The target is L-rhamnose mutarotase from an Acidobacteriota bacterium.

Target sequence: MRQAFILTIRPGMEERYRETHRAVWPELIVEASRAGIRNHSSFVNGRTVFVYVEADNIDEANEKLMQVPIKLRWNKFMEDILEPGSTPLEEVFHMD

Starting antibody Fv, numbered sequentially along each chain: VH: QVQLLESGAVLARPGTSVKISCKASGFDFTLVFMHWVKQRPGQGLEWIGGNYLGNGMTMYDPKFQGRVTITADTSTSTVFMELSSLRSEDTAVYYCARSDDYGSDYWGQGTLVTVSS VL: DIQMTQSPSSLSASVGDRVTITCKASQDIVELLSWYQQKPEKAPKSLIYYADNLKDGVPSRFSGSGSGTDYTLTISSLQPEDFATYYCLQPMSLPGTFGGGTKVEIK

Modelled complex:
């Protein structure tokens, strides 16, 4: 299963977003992978972030990850960098 | 029971290589980040590198880049650290360790590497 | 790299004393800080994770506190088995970095 969405970086936080994502917390990466997240990519243009993720069951993986302490700390850490909310994207094409 | 069992002490000559093993039991070592830590006699702890097999991630401290190689054998649940071009300052105890989000840090017993001419 | 400045490097104390050890990070580590105890010729032992969470089986006389860049390990009433070297670690970013250690010795 695949999921994509848009996040918005707060004005002036563009480099801070890049900096934090060049060195994502190792334990967060491990816990995301344990929850079933695969192929997580974040793409940035200006203040717009495109996030792409894969999992066998997206809803189950997201539910597990939202209960993991390191993820909650990451979300709090990102509050000063990202505007709240996300814009879901519809998948209109896929090729293996 | 979670256990990390390291290979035995090594005496080595300068300029050679050593490969240390760390056998994991009681957990799936492919699901955690595995670390290597150096401690010189009478000195503090120094992170060397680590790996996470779940996504193929391997990381090294730049101070050790080019001389350290971390690999794994999933069939034997064993992580390896190879240190090349050995020098006298590489004389140390080398620990393998695991960590997770809940502070479940388990350490091997340490492998003494002695580099002498 | 995130640098961890641990102090003091050593201290002398008596059984029953209250001991405090501090670590200062070169940047905000968001309470992602662990404390370890190491006795001579032994592997380090985890005491505290996420700055203030006591690992199971660790005596309640150990506590951690702090936020941002400043963190403290406290031993409320020192026991004979607590004479050891203590290390902080930030595992937030790689390379993970340890404080220089604090040797707690018998006065």
């Amino acid at each position: 299963m695949r999921q994509a969405f848009i996040l918005t970086i707060r004005p002036g936080m563009e480099e801070r977003y890049r900096e934090t994502h060049r060195a994502v917390w190792p334990e967060l990466i491990v816990e995301a992978s344990r929850a079933g997240i695969r192929n997580h990519s974040s793409f940035v243009n200006g203040r717009t972030v495109f996030v792409y993720v894969e999992a066998d069951n997206i809803d189950e993986a997201n539910e597990k990850l939202m209960q993991v302490p390191i993820k909650l700390r990451w979300n709090k850490f990102m509050e000063d960098i990202l505007e709240p909310g996300s814009t879901p994207l519809e998948e209109v094409f896929h090729m293996d | 029971q979670v256990q990390l069992l390291e290979s035995g002490a090594v005496l080595a000559r300068p300029g050679t290589s050593v490969k240390i093993s760390c056998k994991a039991s009681g957990f799936d070592f492919t699901l955690v980040f595995m670390h290597w830590v150096k401690q010189r006699p009478g000195q503090g702890l120094e992170w060397i590198g680590g790996n996470y097999l779940g996504n193929g991630m391997t990381m090294y401290d730049p101070k050790f880049q080019g001389r350290v190689t971390i690999t794994a054998d999933t069939s034997t649940s064993t992580v390896f650290m190879e240190l090349s071009s050995l020098r006298s300052e590489d004389t140390a105890v080398y620990y393998c360790a695991r960590s997770d989000d809940y502070g479940s840090d388990y350490w091997g017993q340490g492998t003494l590497v002695t580099v002498s001419s | 790299d995130i640098q961890m400045t641990q102090s003091p490097s050593s201290l002398s104390a008596s059984v029953g004393d209250r001991v405090t050890i501090t670590c200062k990070a070169s940047q905000d580590i968001v309470e992602l800080l662990s404390w370890y105890q190491q006795k001579p010729e032994k592997a380090p032992k985890s005491l505290i994770y996420y700055a203030d969470n006591l690992k199971d089986g660790v005596p309640s006389r150990f506590s951690g506190s702090g936020s941002g860049t400043d963190y403290t390990l406290t031993i409320s009433s020192l026991q004979p088995e607590d004479f050891a070297t203590y290390y902080c670690l930030q595992p937030m970013s790689l390379p993970g970095t340890f404080g220089g250690g604090t040797k707690v010795e018998i006065k």

All structures here are computed, and the effect of each mutation is predicted rather than measured.

The first mutant, heavy-chain L31F+F33E+Y52F+D100Y, is predicted to impair binding severely, and no reliable pose emerges. In the starting design, heavy-chain Phe33 and Tyr52 both rest against target Val30, and Tyr52 hydrogen-bonds to target Ser33. Putting a charged glutamate beside that valine may be costly, though the four mutations cannot be separated. The starting design is retained.

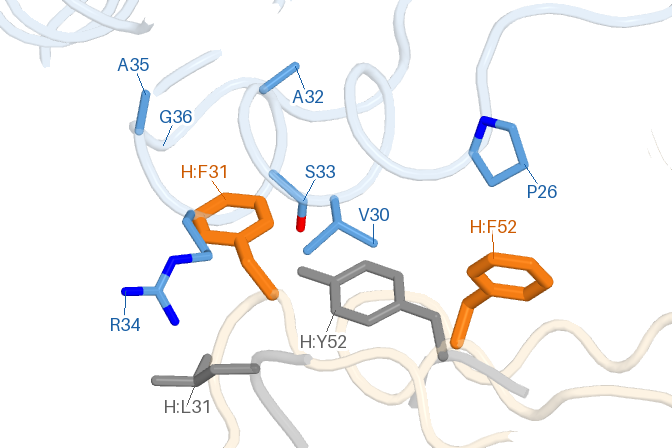
Heavy-chain Y52F and L31F, overlaid on the earlier pose near target Val30, Ser33 and Arg34, with old side chains gray, new ones orange and target residues blue. Only one of the repeated predictions is pictured each time, with dashes for its possible hydrogen bonds; the text goes by what most predictions agree on, which may be fewer bonds.

Heavy-chain F33L+Y102S is predicted to improve binding and becomes the best design so far. Leu33 keeps the nonpolar contact with target Val30 and adds one with target Glu27, while Ser102 gives up the tyrosine's contact with target Pro69. Smaller side chains may let the loops settle better against the helix, but either mutation could be responsible.

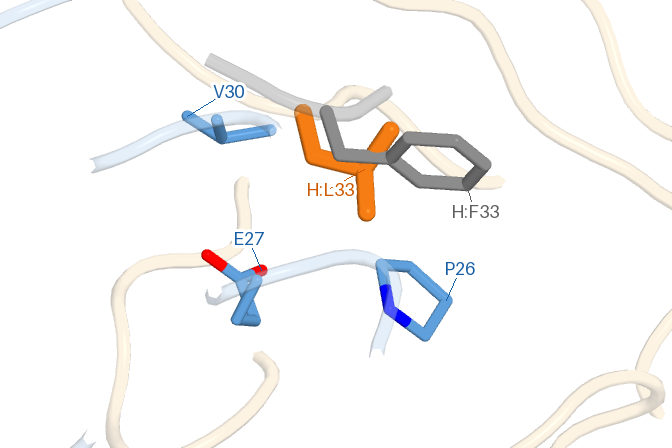
Heavy-chain F33L beside target Pro26, Glu27 and Val30.

With heavy-chain Y52F+D100S, predicted binding is unchanged, and neither mutation is kept. Phe52 still covers target Val30 and Ser33 without the hydrogen bond, which suggests the ring matters more than its hydroxyl. Heavy-chain position 100 only grazes target Glu27, before and after.

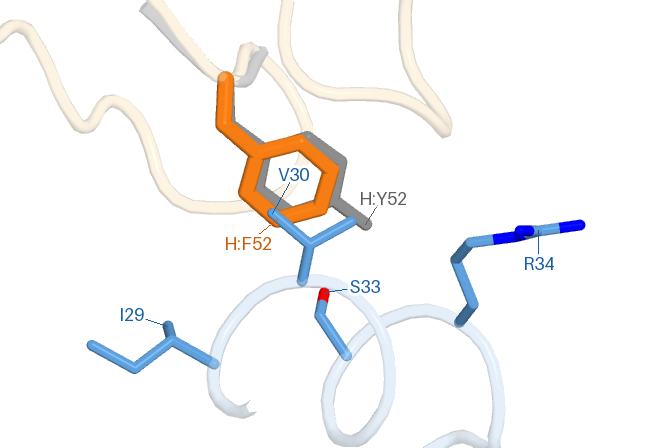
Heavy-chain Y52F beside target Val30, Ser33 and Arg34.

Heavy-chain L33I+H35Y+D101H is predicted to be tolerated but is not adopted. Ile33 extends its packing to target Pro26, and Tyr35 makes no lasting contact. His101 replaces an aspartate's like-charge approach to target Glu31 with a hydrogen bond, but lets go of target Ile70, so gains and losses may cancel.

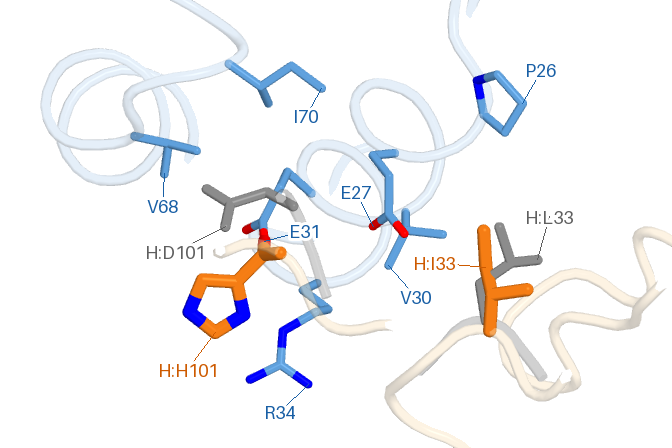
Heavy-chain D101H and L33I near target Pro26, Val30, Glu31 and Ile70.

Predicted affinity is higher with heavy-chain D100E alone, which is carried forward. The aspartate only brushed target Glu27, whereas glutamate, one methylene longer, forms a salt bridge with target Arg34. That extra reach is the likely benefit. Target Glu27 also changes partners, leaving heavy-chain Leu33 and Ser99 for hydrogen bonds with light-chain Tyr50 and the backbone of heavy-chain Ser102.

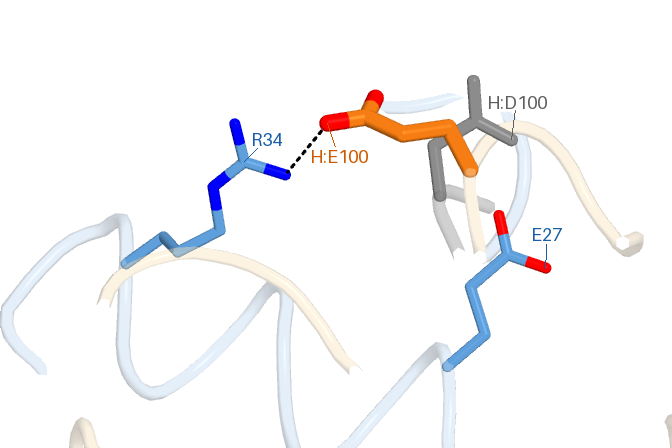
Heavy-chain D100E with target Glu27 and Arg34.

Heavy-chain Y52R + light-chain N53F is predicted to be highly damaging and is discarded. The model cannot place the antibody with confidence. Light-chain Asn53 was only marginally in contact with target Arg73, so suspicion falls on exchanging the heavy-chain ring over target Val30 for a flexible, charged side chain.

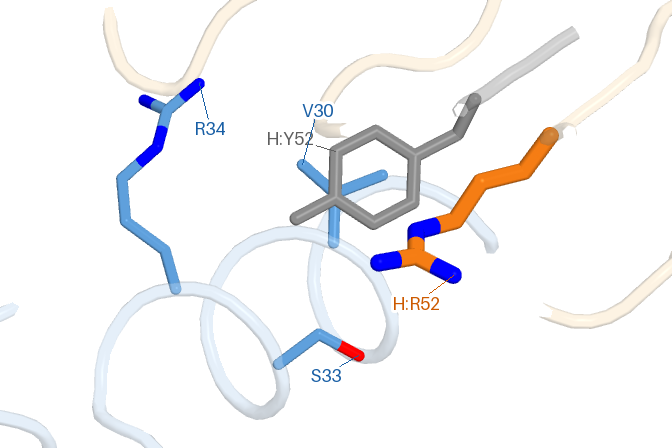
Heavy-chain Y52R near target Val30, Ser33 and Arg34.

For heavy-chain G54S+N55L+E100R + light-chain V30L, predicted binding is reduced, and the mutant is dropped. Heavy-chain Arg100 turns the salt bridge with target Arg34 into a meeting of positive charges, a plausible cause. Any benefit from heavy-chain Leu55 packing against target Ser33, or from a new backbone hydrogen bond between light-chain Leu30 and target Arg73, does not compensate.

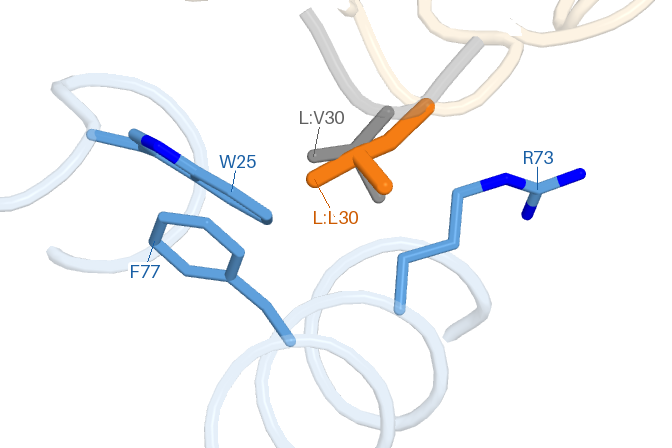
Light-chain V30L among target Trp25, Arg73 and Phe77.

Heavy-chain L33M+S102P + light-chain E31D+L32N gives lower predicted affinity and is set aside. Heavy-chain Met33 packs against target Val30, but Pro102, lacking an amide hydrogen, loses the backbone bond to target Glu27. In the light chain, the shorter Asp31 no longer forms a salt bridge with target Arg73, and polar Asn32 gives up the leucine's packing against target Trp25 and Ile70. Any of these losses could contribute.

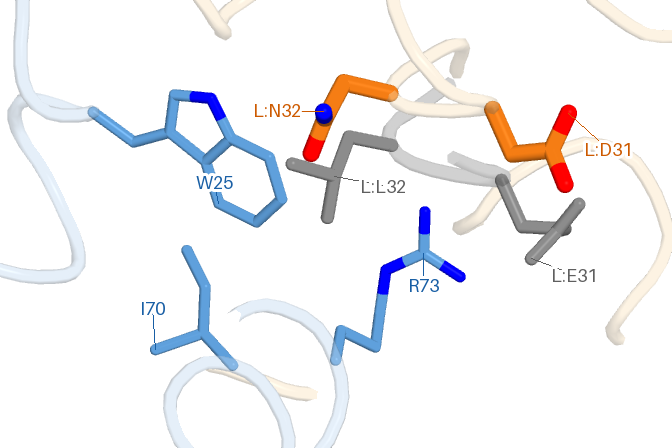
Light-chain L32N and E31D near target Trp25, Ile70 and Arg73.

Heavy-chain V32Y+G103S + light-chain M92K leaves predicted binding unchanged, so the best design so far stands. Heavy-chain Tyr32 leans on target Arg34 more fully than valine did, while position 103 stays out of contact. Light-chain Lys92 lies against target Trp25 as methionine did, presumably using its hydrocarbon stem.

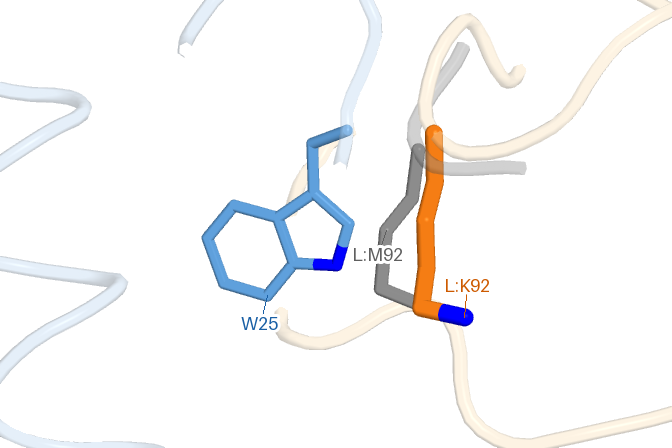
Light-chain M92K beside target Trp25.

Heavy-chain Y52D+E100D is predicted to impair binding greatly, yields no dependable pose and is not kept. Earlier designs docked with heavy-chain Asp100, so Asp52 is the likelier problem. Like arginine there, it puts a charge where an aromatic ring covered target Val30.

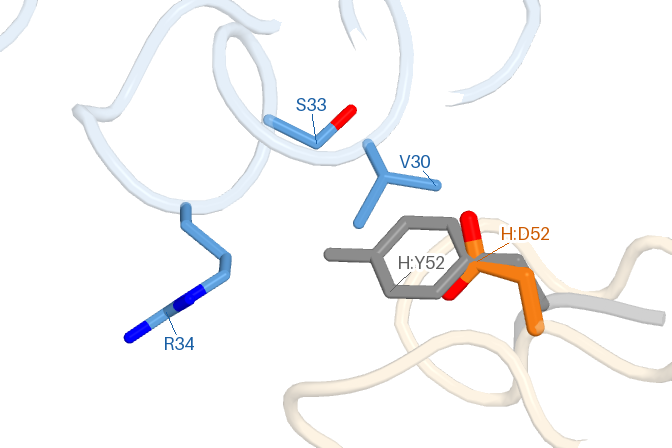
Heavy-chain Y52D near target Val30, Ser33 and Arg34.

Predicted affinity is lower for heavy-chain L31A+E100N + light-chain E31D, which is also left behind. Heavy-chain Ala31 preserves the backbone hydrogen bond to target Arg34. However, neutral heavy-chain Asn100 loses the salt bridge to that arginine, and light-chain Asp31 loses the one to target Arg73. Target Glu27 returns to its earlier partners, so the mutant appears to undo what heavy-chain D100E achieved.

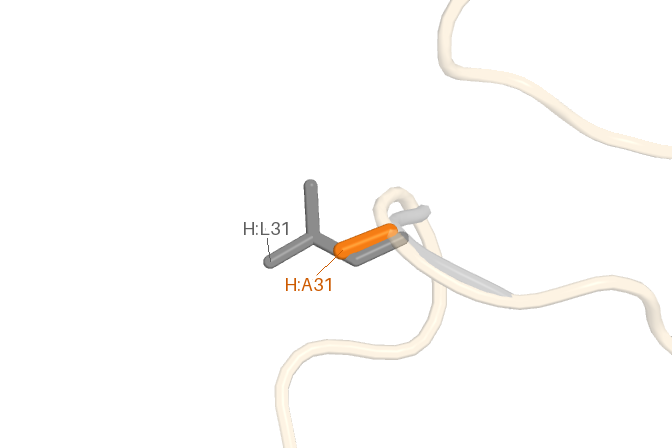
Heavy-chain L31A, with no target residue close enough to be drawn.

Heavy-chain L31E+V32Y + light-chain M92K+G96A is predicted to be advantageous and becomes the best design so far. Heavy-chain Glu31 retains the backbone bond to target Arg34, and light-chain Lys92 stays on target Trp25. Light-chain Tyr50 gains contact with target Ile70, while light-chain Glu31 loses its salt bridge to target Arg73. Heavy-chain V32Y and light-chain M92K appeared earlier in a neutral mutant, which hints at the other two mutations, but the contacts do not explain the gain.

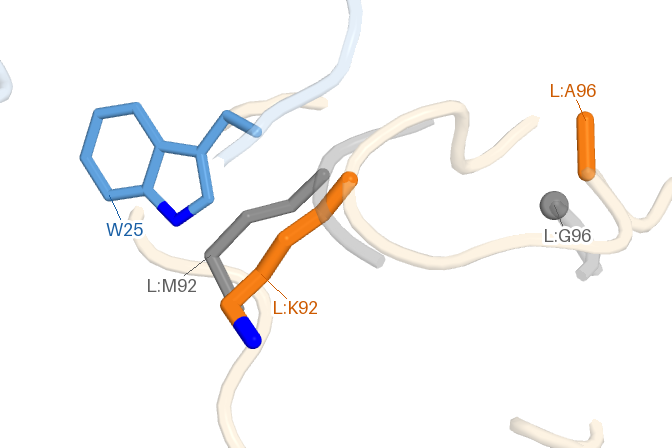
Light-chain M92K and G96A near target Trp25.

With heavy-chain Y32D + light-chain V30I, predicted binding is sharply reduced, and both are rejected. Yet heavy-chain Asp32 gains a salt bridge with target Arg34, light-chain Ile30 keeps its packing against target Trp25 and Phe77, and light-chain Glu31 regains target Arg73. Heavy-chain Asp101 does approach the like-charged target Glu31, so acid crowding is possible, but the contacts hardly account for so large a drop.

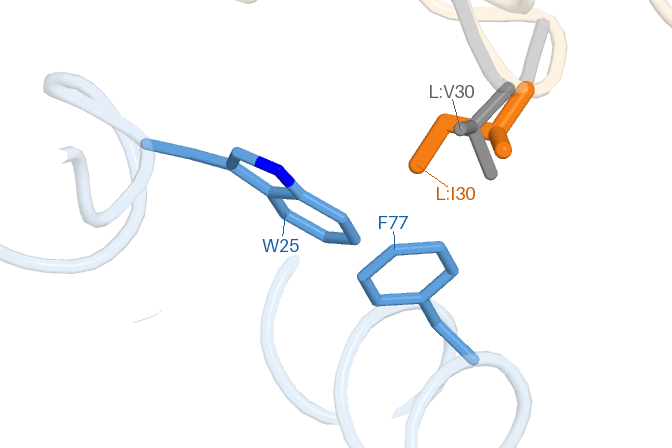
Light-chain V30I against target Trp25 and Phe77.

Heavy-chain E31W + light-chain V30L+E31Y gives much lower predicted affinity and is not carried forward. Heavy-chain Trp31 packs against target Arg34 and light-chain Tyr31 against target Arg73, while light-chain Tyr50 loses target Ile70. Removing two acids near arginines may outweigh the added packing, although neither acid formed a salt bridge in the best design so far.

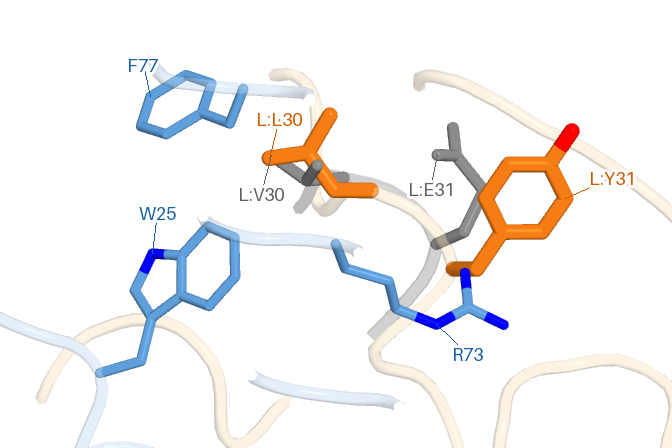
Light-chain V30L and E31Y near target Trp25, Arg73 and Phe77.

Predicted binding is improved by light-chain P91F+S93A+L94T, and all three are kept. Phe91 packs against target Pro26, which the original proline only skimmed. Ala93 comes just within reach of it, and Thr94 touches it less than leucine did. An aromatic face suits a proline ring and may explain the gain, though no mutant tests it alone.

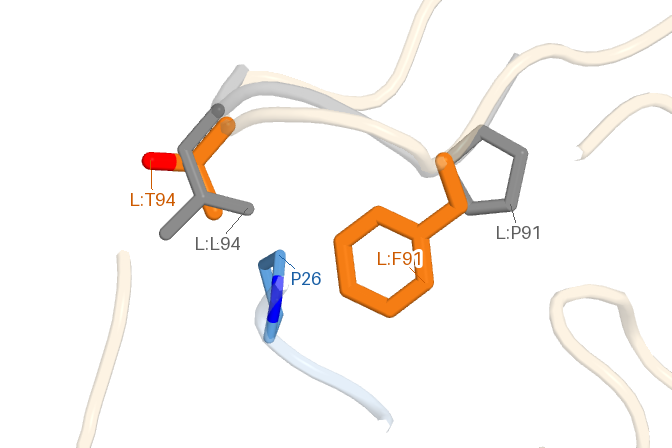
Light-chain P91F and L94T around target Pro26.

Heavy-chain M59L+E100W + light-chain Y50E is predicted to be tolerated, without displacing the best design so far. Heavy-chain Trp100 gives up the salt bridge with target Arg34 but also removes a like-charge approach to target Glu31. Light-chain Glu50 trades the hydrogen bond to target Glu27 for a salt bridge with target Arg73 and a bond to the backbone of target Ile70. These exchanges may offset one another.

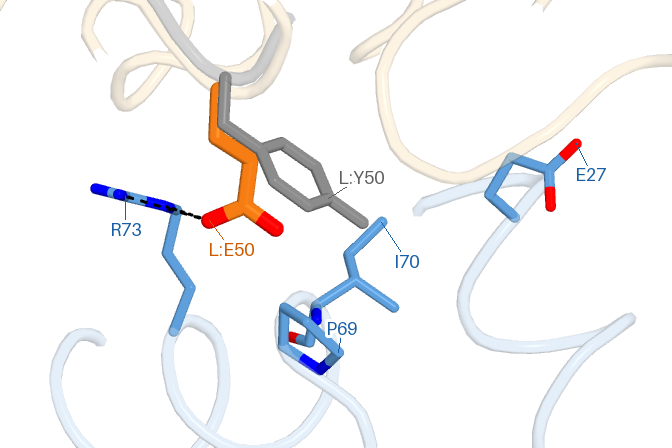
Light-chain Y50E among target Glu27, Pro69, Ile70 and Arg73.

The best design overall carries heavy-chain L31E+V32Y+F33L+D100E+Y102S and light-chain P91F+M92K+S93A+L94T+G96A. Its interface is modelled with confidence, and its predicted binding is greatly improved over the start.

Final sequence: VH: QVQLLESGAVLARPGTSVKISCKASGFDFTEYLMHWVKQRPGQGLEWIGGNYLGNGMTMYDPKFQGRVTITADTSTSTVFMELSSLRSEDTAVYYCARSEDSGSDYWGQGTLVTVSS VL: DIQMTQSPSSLSASVGDRVTITCKASQDIVELLSWYQQKPEKAPKSLIYYADNLKDGVPSRFSGSGSGTDYTLTISSLQPEDFATYYCLQFKATPATFGGGTKVEIK

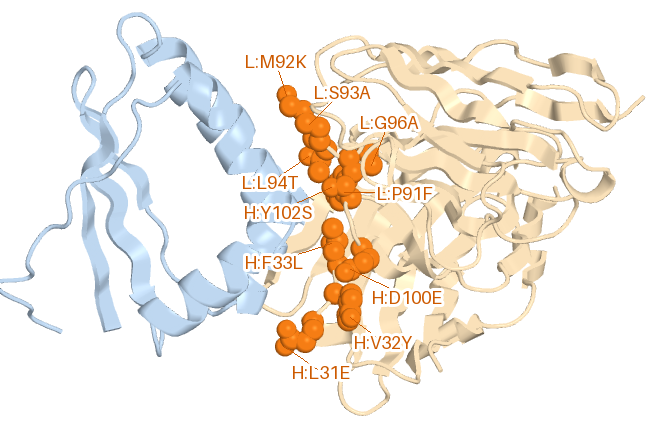
The final complex, with the target pale blue, the antibody pale orange and side chains that differ from the start as orange spheres.

The predictions favor nonpolar cover for the target's exposed hydrophobic residues. Target Val30 suits an aromatic ring at heavy-chain 52 and an aliphatic side chain at heavy-chain 33. Target Trp25 takes light-chain Val30, Leu32 and the long side chain at 92. Target Pro26 takes light-chain Phe91, and target Pro69, Ile70 and Arg73 meet light-chain Tyr50.

Among polar contacts, the best-supported choice is glutamate at heavy-chain 100, long enough to reach target Arg34, although its loss is tolerated alongside other mutations. The backbone of heavy-chain 31 holds the same arginine, and heavy-chain Ser102 and light-chain Tyr50 hydrogen-bond to target Glu27.

With the caveat that all were tried in combination, the predictions argue against charges at heavy-chain 33 or 52, arginine at heavy-chain 100, aspartate at heavy-chain 32 and proline at heavy-chain 102. They also disfavor a polar residue at light-chain 32, enlarging light-chain Val30, and bulky aromatics at position 31 of either chain. An extra salt bridge or packing contact does not by itself ensure higher predicted affinity.